Designing a binder against an edge strand of a type III secretion chaperone

The most distinctive feature of this site is a glutamate just past the end of a target strand, a negative charge that several parts of a binder can reach at once. Next to it, the strand offers its backbone for pairing, and a nearby loop presents a greasy leucine-proline-leucine run. The target is a type III secretion system chaperone from Prosthecomicrobium hirschii; such chaperones typically hold secreted proteins ready for export. The structures here are computer models, and every statement about binding is a computed prediction, not a measurement.

Target sequence: MAIEDLVKELGRQMNLPLALDRQRGCRLVFDERWTVDIETAEDREDRVYLTAPIGPVPAGTGAALLREMLSANLYGRGTAGAALALDPVRNAVVVQRILPADRLDFATFQRAIEDLIDAARTWRERFAAGDGTTANAAGADPAAFEASAIRV

Starting binder, a 71-residue minibinder: RKVWIPVEELDDGDIKVRIEFENGNELVYRARAVDVYVSPADDGSGEYLVLVQLELPNDRIEYVIFRVRPN

Predicted starting complex, target first:
């Protein structure tokens, strides 16, 4: 399916009108805390980018954090098939998955979004625990919302 | 769960949209337009899915999706 049709089908599953914008992107914000960017580029329509933010790049980021991120990327084991990355434009840590657009079906697209949100949740919790601060998602239950937002 | 969405017109024709959640959290946007859609969740919870569609000044569209419970 074309990416335009995949985004519309995602909306149809929830009976809500989703579509790509004029810049060929779609930003979904679930329950005030989970953001997923779905993007393609006009000159690279052979790829779909799924991106979820983790948090700001910590001041004084040391080699240990970077080493942990690189290790987690190996075979996608720590990232559910996505990659941890630094977004220099937004000065943020993200998880991103790149999907080939040709022959991308909805089941694969939906699973990739679910897996991306799971990875983002895991890494947000890990970053919060690593600085001694208790993670606080404003009382929301990410697992419960996540399941309902993606359901078929 | 209760959500309030006040909309304020700005001097240049844009709008300020505030999405205020019961837990005290809020999202605030400067937008050109806003549309709100509501659909049953259909998962046995009796809840509704709400979509707030925001057309932003940079021509991006942002979809804020959350659940509400009828009283």
């Amino acid at each position: 399916m074309a990416i335009e049709d995949l985004v519309k089908e995602l909306g149809r599953q929830m009976n809500l009108p989703l579509a790509l914008d004029r810049q060929r992107g779609c930003r979904l914000v679930f329950d005030e805390r989970w953001t997923v960017d779905i993007e393609t580029a006009e000159d690279r329509e052979d790829r779909v980018y799924l991106t979820a933010p983790i948090g700001p790049v910590p001041a004084g980021t040391g080699a240990a954090l970077l080493r942990e991120m690189l290790s987690a990327n190996l075979y996608g084991r720590g990232t559910a098939g996505a990659a941890l990355a630094l977004d220099p434009v937004r000065n943020a840590v993200v998880v991103q998955r790149i999907l080939p657009a040709d022959r991308l079906d909805f089941a694969t697209f939906q699973r990739a979004i679910e897996d991306l949100i799971d990875a983002a949740r895991t890494w947000r919790e890990r970053f919060a625990a690593g600085d001694g601060t208790t993670a606080n998602a404003a009382g929301a239950d990410p697992a419960a919302f996540e399941a309902s937002a993606i359901r078929v | 769960r209760k959500v309030w969405i006040p909309v304020e017109e700005l001097d240049d024709g844009d709008i300020k949209v505030r999405i205020e959640f019961e837990n005290g959290n809020e999202l605030v946007y400067r937008a050109r337009a806003v549309d709100v859609y509501v659909s049953p969740a259909d998962d046995g919870s009796g809840e509704y899915l709400v979509l707030v569609q925001l057309e932003l000044p940079n021509d991006r569209i942002e979809y804020v999706i959350f659940r509400v419970r009828p009283n």

The glutamate is E32 of the target, the strand runs from C26 to F30, and the greasy run is L16, P17 and L18. In the starting model, the binder's strand 5 pairs with the target strand: the backbones of Y63 and I65 hydrogen-bond with those of R27, V29 and D31. The binder's L49 and L51 cover the greasy loop, R60 forms a salt bridge with the target's D21, and R1, N23 and N25 all reach E32. Each round makes one edit to the current lead, the best design so far.

In the first round, following I to L at position 61, this binder is predicted to bind the target more strongly. The residue sits in the binder's strand 5, beside the target's D21. Both side chains lie against D21, and the backbone keeps its hydrogen bond there. With leucine, the backbone also pairs with R27, while the binder's R67 loses its contact with S148. Leucine and isoleucine match in size and polarity, so the extra pairing is a possible reason, not a proven one. The edit is kept, and L61 is part of the current lead.

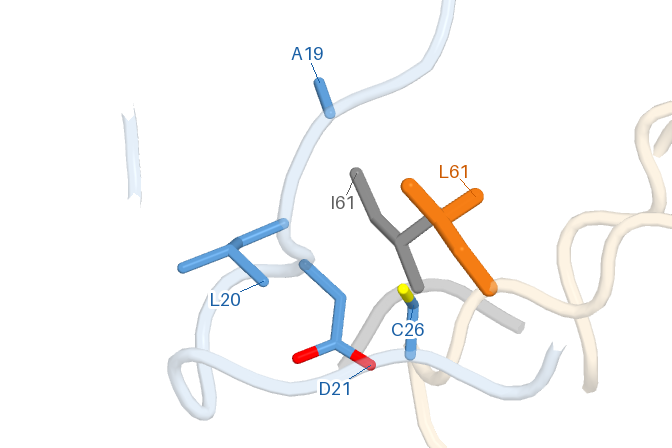
Close-up of I to L at position 61, old side chain gray and new one orange, with the target's A19, L20, D21 and C26 in blue. The close-ups each come from a single predicted structure, whose polar contacts are dashed; only those that persist from model to model count as bonds in the text.

Applied to this binder, R to E at position 30 is predicted to be neutral for binding the target. This strand 3 residue has no steady target contact before or after, so even a full reversal of charge has little nearby to act on. The binder's V64 does lose its contact with V29, without a visible cost in the prediction. The current lead stays as it was.

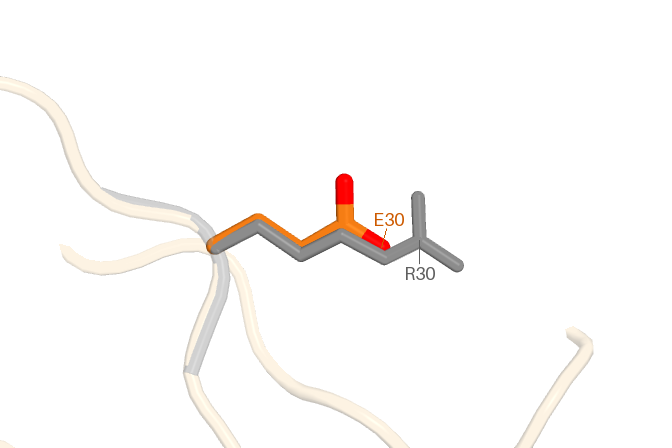
Close-up of R to E at position 30, old side chain gray and new one orange, with the old binder laid onto the new pose and no target residue close enough to be drawn.

Think of D to M at position 42 as a neutral edit for binding, as far as the model predicts. The residue lies in a binder loop at the rim of the interface. Aspartate grazes the target's N15; methionine grazes Q13 instead, in a slightly different pose. Neither contact is substantial, which probably explains why trading a charge for a greasy chain matters so little. The edit is not carried forward.

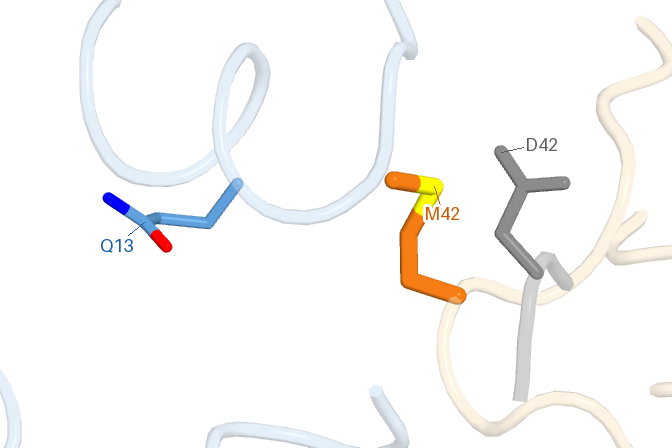
Close-up of D to M at position 42, old side chain gray and new one orange, with the old binder laid onto the new pose and the target's Q13 in blue.

Following V to H at position 64, this binder is expected to bind the target more strongly. The residue is in strand 5, where valine touches only V29. Histidine keeps that contact and adds both packing and a hydrogen bond to E32. Around it, the binder's Y29 gains a hydrogen bond to E32 and D59 a salt bridge with R22, while F21 and N23 let go of E32. A polar ring that can hydrogen-bond suits an acidic neighbor better than valine does, a likely reason for the gain. H64 joins L61 in the current lead.

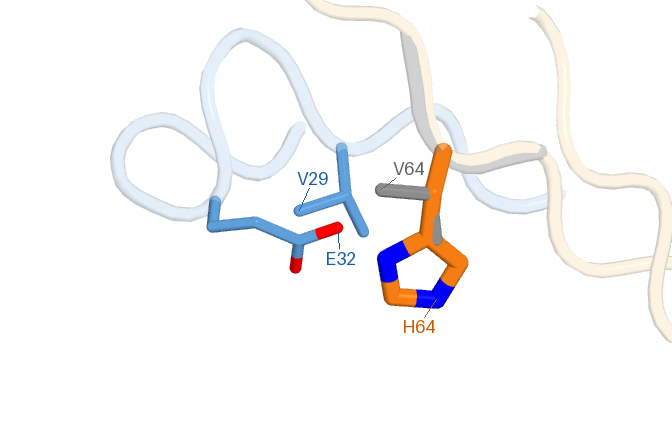
Close-up of V to H at position 64, old side chain gray and new one orange, with the target's V29 and E32 in blue.

Applied to this binder, L to Y at position 51 is predicted to be strongly detrimental to binding the target. In strand 4, leucine covers L16, P17 and L18. Tyrosine keeps L16 but gives up P17 and L18, turning to M14, where its side chain hydrogen-bonds to the backbone. The binder's S39 loses its own hydrogen bond to that same backbone. The larger, partly polar ring seems a poorer match for this greasy patch than leucine. The current lead keeps L51.

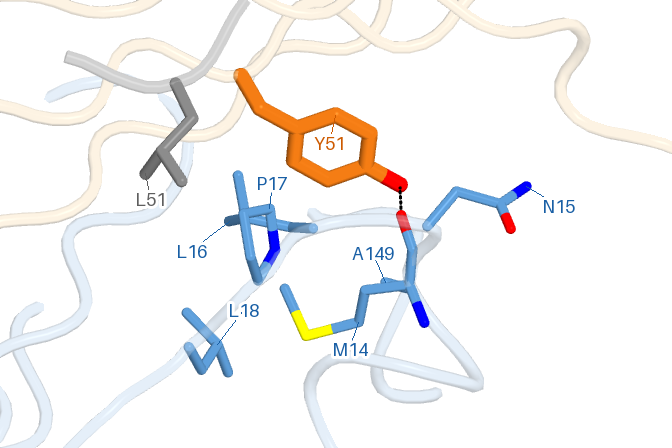
Close-up of L to Y at position 51, old side chain gray and new one orange, with the target's M14, N15, L16, P17, L18 and A149 in blue.

Think of R to D at position 60 as a predicted downgrade to binding. In the current lead, this strand 5 arginine rests against Q23 and hydrogen-bonds to it, with the acidic D21 nearby. Aspartate loses the Q23 contacts and puts a second negative charge close to D21. The binder's R1 and F21 pick up contacts with E32, but this does not rescue the prediction. Repulsion between like charges is the likely reason. R60 stays.

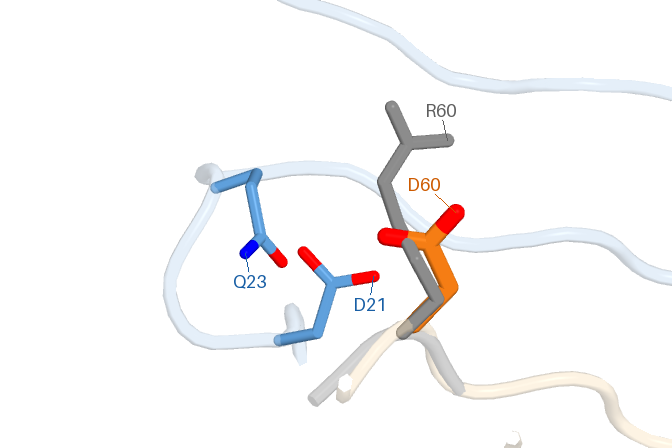
Close-up of R to D at position 60, old side chain gray and new one orange, with the target's D21 and Q23 in blue.

Following F to L at position 66, this binder is predicted to bind the target about as strongly as before. Near the end of strand 5, phenylalanine only brushes D31 and E32. Leucine settles more firmly against both, and the backbone of the neighboring R67 gains a hydrogen bond to D31. Those additions do not register in the prediction, perhaps because a greasy side chain gains little from acidic neighbors. The current lead is unchanged.

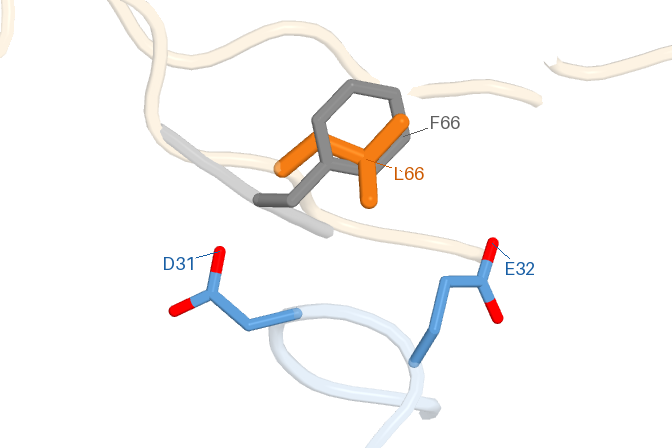
Close-up of F to L at position 66, old side chain gray and new one orange, with the old binder laid onto the new pose and the target's D31 and E32 in blue.

Applied to this binder, L to M at position 56 is predicted to be neutral for binding the target. The residue is in strand 4 and has no steady target contact in either form. Elsewhere, D59 loses its salt bridge with R22 while R60 comes to rest against C26. Leucine and methionine are similar in size and both nonpolar, which fits the small effect. The lead carries on with L56.

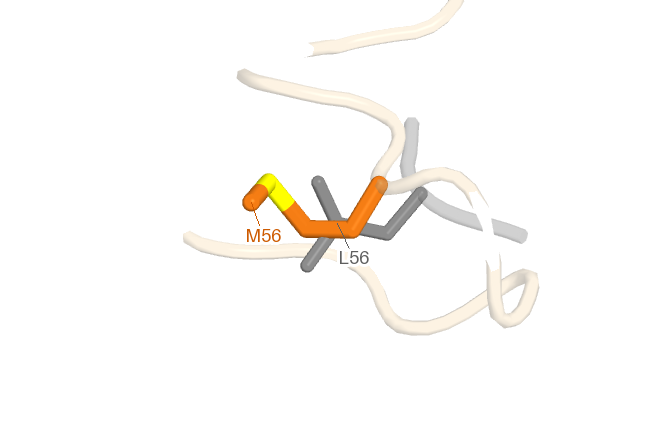
Close-up of L to M at position 56, old side chain gray and new one orange, with no target residue close enough to be drawn.

Think of L to D at position 51 as a downgrade to binding in the model's prediction. This is the same strand 4 position over the greasy loop. Aspartate still touches L16 but, like tyrosine there, loses P17 and L18. New hydrogen bonds from Q53 to the backbone of P17, and from the backbone of R67 to D31, do not make up for it. A charged group is an unlikely partner for leucines and a proline. Why tyrosine fares worse still is not clear from the contacts. L51 remains in the lead.

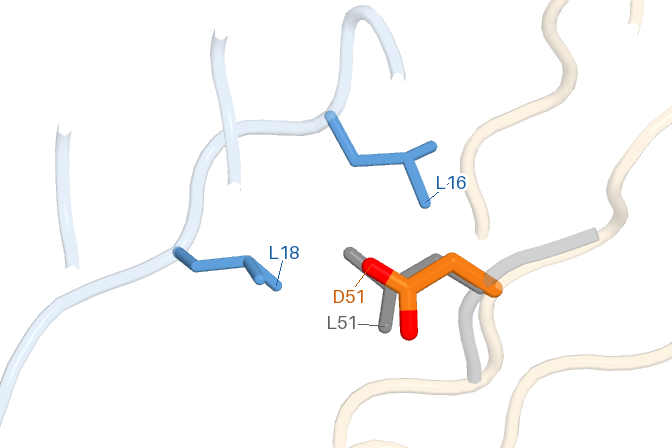
Close-up of L to D at position 51, old side chain gray and new one orange, with the old binder laid onto the new pose and the target's L16 and L18 in blue.

Following Y to M at position 63, this binder is predicted to bind the target about as strongly as before. Tyrosine sits mid-strand in strand 5, touching L18, C26 and L28, with its side chain hydrogen-bonded to the backbone of A19. Methionine loses that hydrogen bond but keeps the three greasy contacts and the backbone pairing with R27 and V29. L61 also moves against A19 and L20, which may offset the loss. The lead keeps Y63.

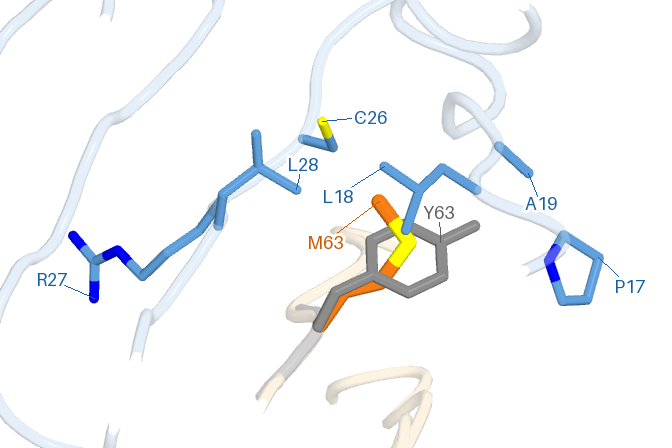
Close-up of Y to M at position 63, old side chain gray and new one orange, with the target's P17, L18, A19, C26, R27 and L28 in blue.

Applied to this binder, I to A at position 65 is predicted to be highly detrimental to binding the target. In strand 5, isoleucine fills space against M14 and F30 while its backbone pairs with V29 and D31. Alanine keeps the pairing and F30 but no longer reaches M14. The hydrogen bonds from Y29 to E32 and from S39 to the backbone of M14 also disappear. The likely reason is size: alanine is too small to cover the same greasy surface. I65 stays.

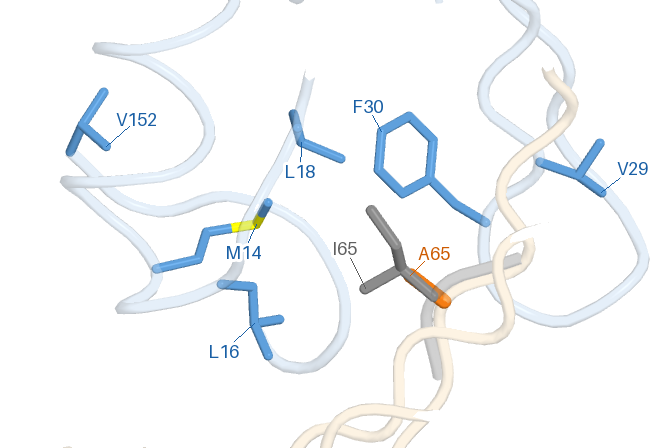
Close-up of I to A at position 65, old side chain gray and new one orange, with the target's M14, L16, L18, V29, F30 and V152 in blue.

Think of Y to V at position 37 as a neutral edit for binding, by the model's prediction. This strand 3 residue lies against P17, and valine does the same. Nearby, S39 loses its contacts with M14 and L16, while P40 and D42 gain hydrogen bonds to N15. Both side chains can offer a nonpolar face to the proline, which may be all this position needs. The current lead does not change.

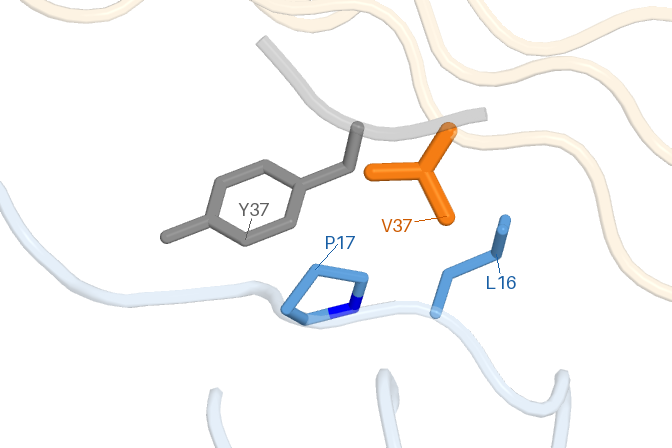
Close-up of Y to V at position 37, old side chain gray and new one orange, with the target's L16 and P17 in blue.

Following Y to F at position 63, this binder is predicted to bind the target more weakly. Phenylalanine keeps L18, C26, L28 and the backbone pairing, and adds contact with A19, but loses the side-chain hydrogen bond to the A19 backbone. Methionine loses that bond too, at no predicted cost, so it cannot be the whole explanation. Here L61 also gives up its backbone pairing with R27, which may contribute. Y63 is retained.

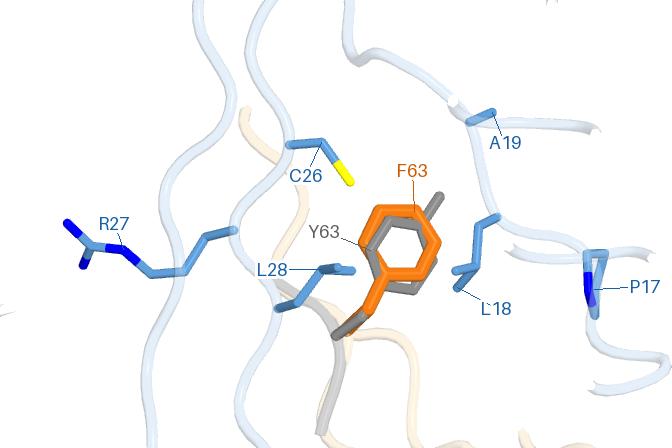
Close-up of Y to F at position 63, old side chain gray and new one orange, with the target's P17, L18, A19, C26, R27 and L28 in blue.

Applied to this binder, I to F at position 65 is predicted to be detrimental to binding the target. Phenylalanine keeps M14, F30 and the backbone pairing, and also touches L16, L18 and L28. More contact does not mean a better prediction here: the pose shifts, and H64 no longer packs against E32. The ring may simply be too big for the space isoleucine fills. The lead still holds I65.

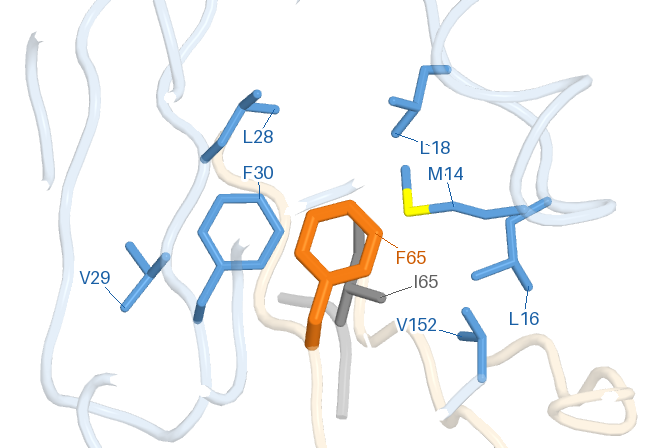
Close-up of I to F at position 65, old side chain gray and new one orange, with the target's M14, L16, L18, L28, V29, F30 and V152 in blue.

Think of L to Y at position 27 as a predicted upgrade to binding. The residue is in strand 3, beside E32, and both side chains lie against that glutamate. With tyrosine, the pose shifts and the binder's F21 returns to E32 as well. A larger ring with a polar hydroxyl may suit an acidic neighbor better than leucine, though no new hydrogen bond appears at this position. Y27 joins L61 and H64 in the current lead.

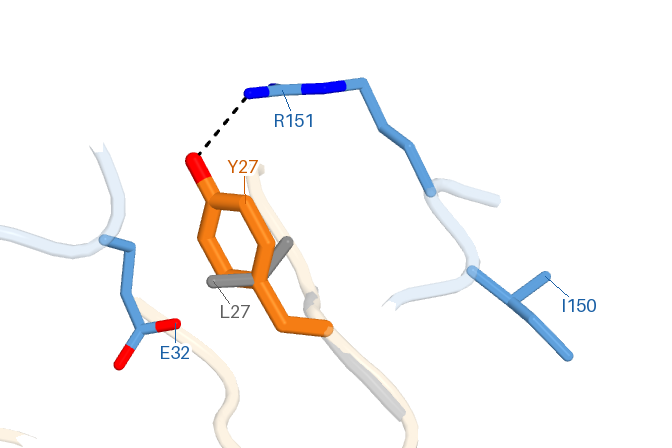
Close-up of L to Y at position 27, old side chain gray and new one orange, with the old binder laid onto the new pose and the target's E32, I150 and R151 in blue.

Following I to N at position 19, this binder is predicted to bind the target far more weakly. Isoleucine, in strand 2, only grazes E32, and asparagine does not reach the target at all. F21 also loses its contact with E32, while F66 gains one. These changes look too small to explain so large a drop. A polar side chain may disturb the binder's own packing, but the contacts cannot show that. I19 stays.

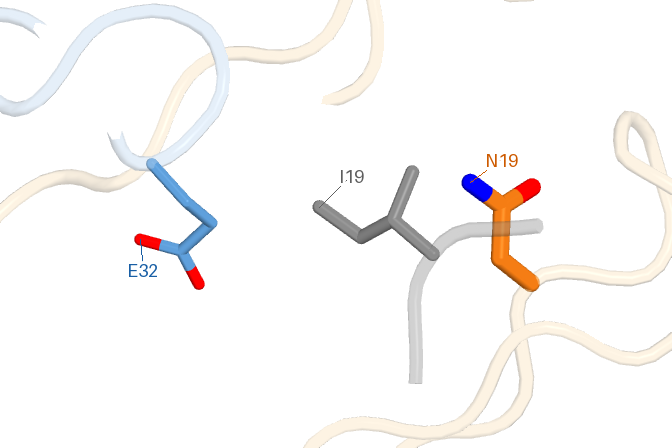
Close-up of I to N at position 19, old side chain gray and new one orange, with the target's E32 in blue.

The overall best design is therefore the starting binder with L61, H64 and Y27, predicted to bind far more strongly than the start.

Final binder: RKVWIPVEELDDGDIKVRIEFENGNEYVYRARAVDVYVSPADDGSGEYLVLVQLELPNDRLEYHIFRVRPN

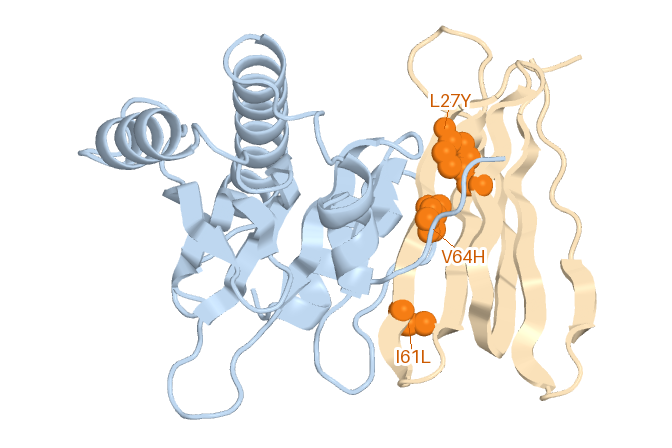
The whole final complex, target pale blue and binder pale orange, with the side chains that differ from the start shown as orange spheres.

What this target wants, as far as the predictions favor anything, is a strand that pairs with its own, with side chains matched to three kinds of neighbor. Over the greasy loop, position 51 favors leucine; tyrosine and aspartate both lose P17 and L18 and both score as weaker binders in the model. At position 65, the predictions favor the middle size of isoleucine, with alanine apparently too small and phenylalanine perhaps too large. Beside D21, position 60 favors a positive charge and should not carry a negative one. Around E32, histidine at 64 and tyrosine at 27 are favored over the greasy residues they replace, with the reason clearer for histidine, which gains a hydrogen bond. Leucine is favored over isoleucine at 61, though the chemistry behind that is subtle. Position 63 accepts tyrosine or methionine but not phenylalanine, so no simple rule holds there. Position 19 favors isoleucine over asparagine, a reminder that a residue with little target contact can still matter. The edits tried at 30, 37, 42, 56 and 66 make little predicted difference, which leaves those positions as likely places for changes made for other reasons.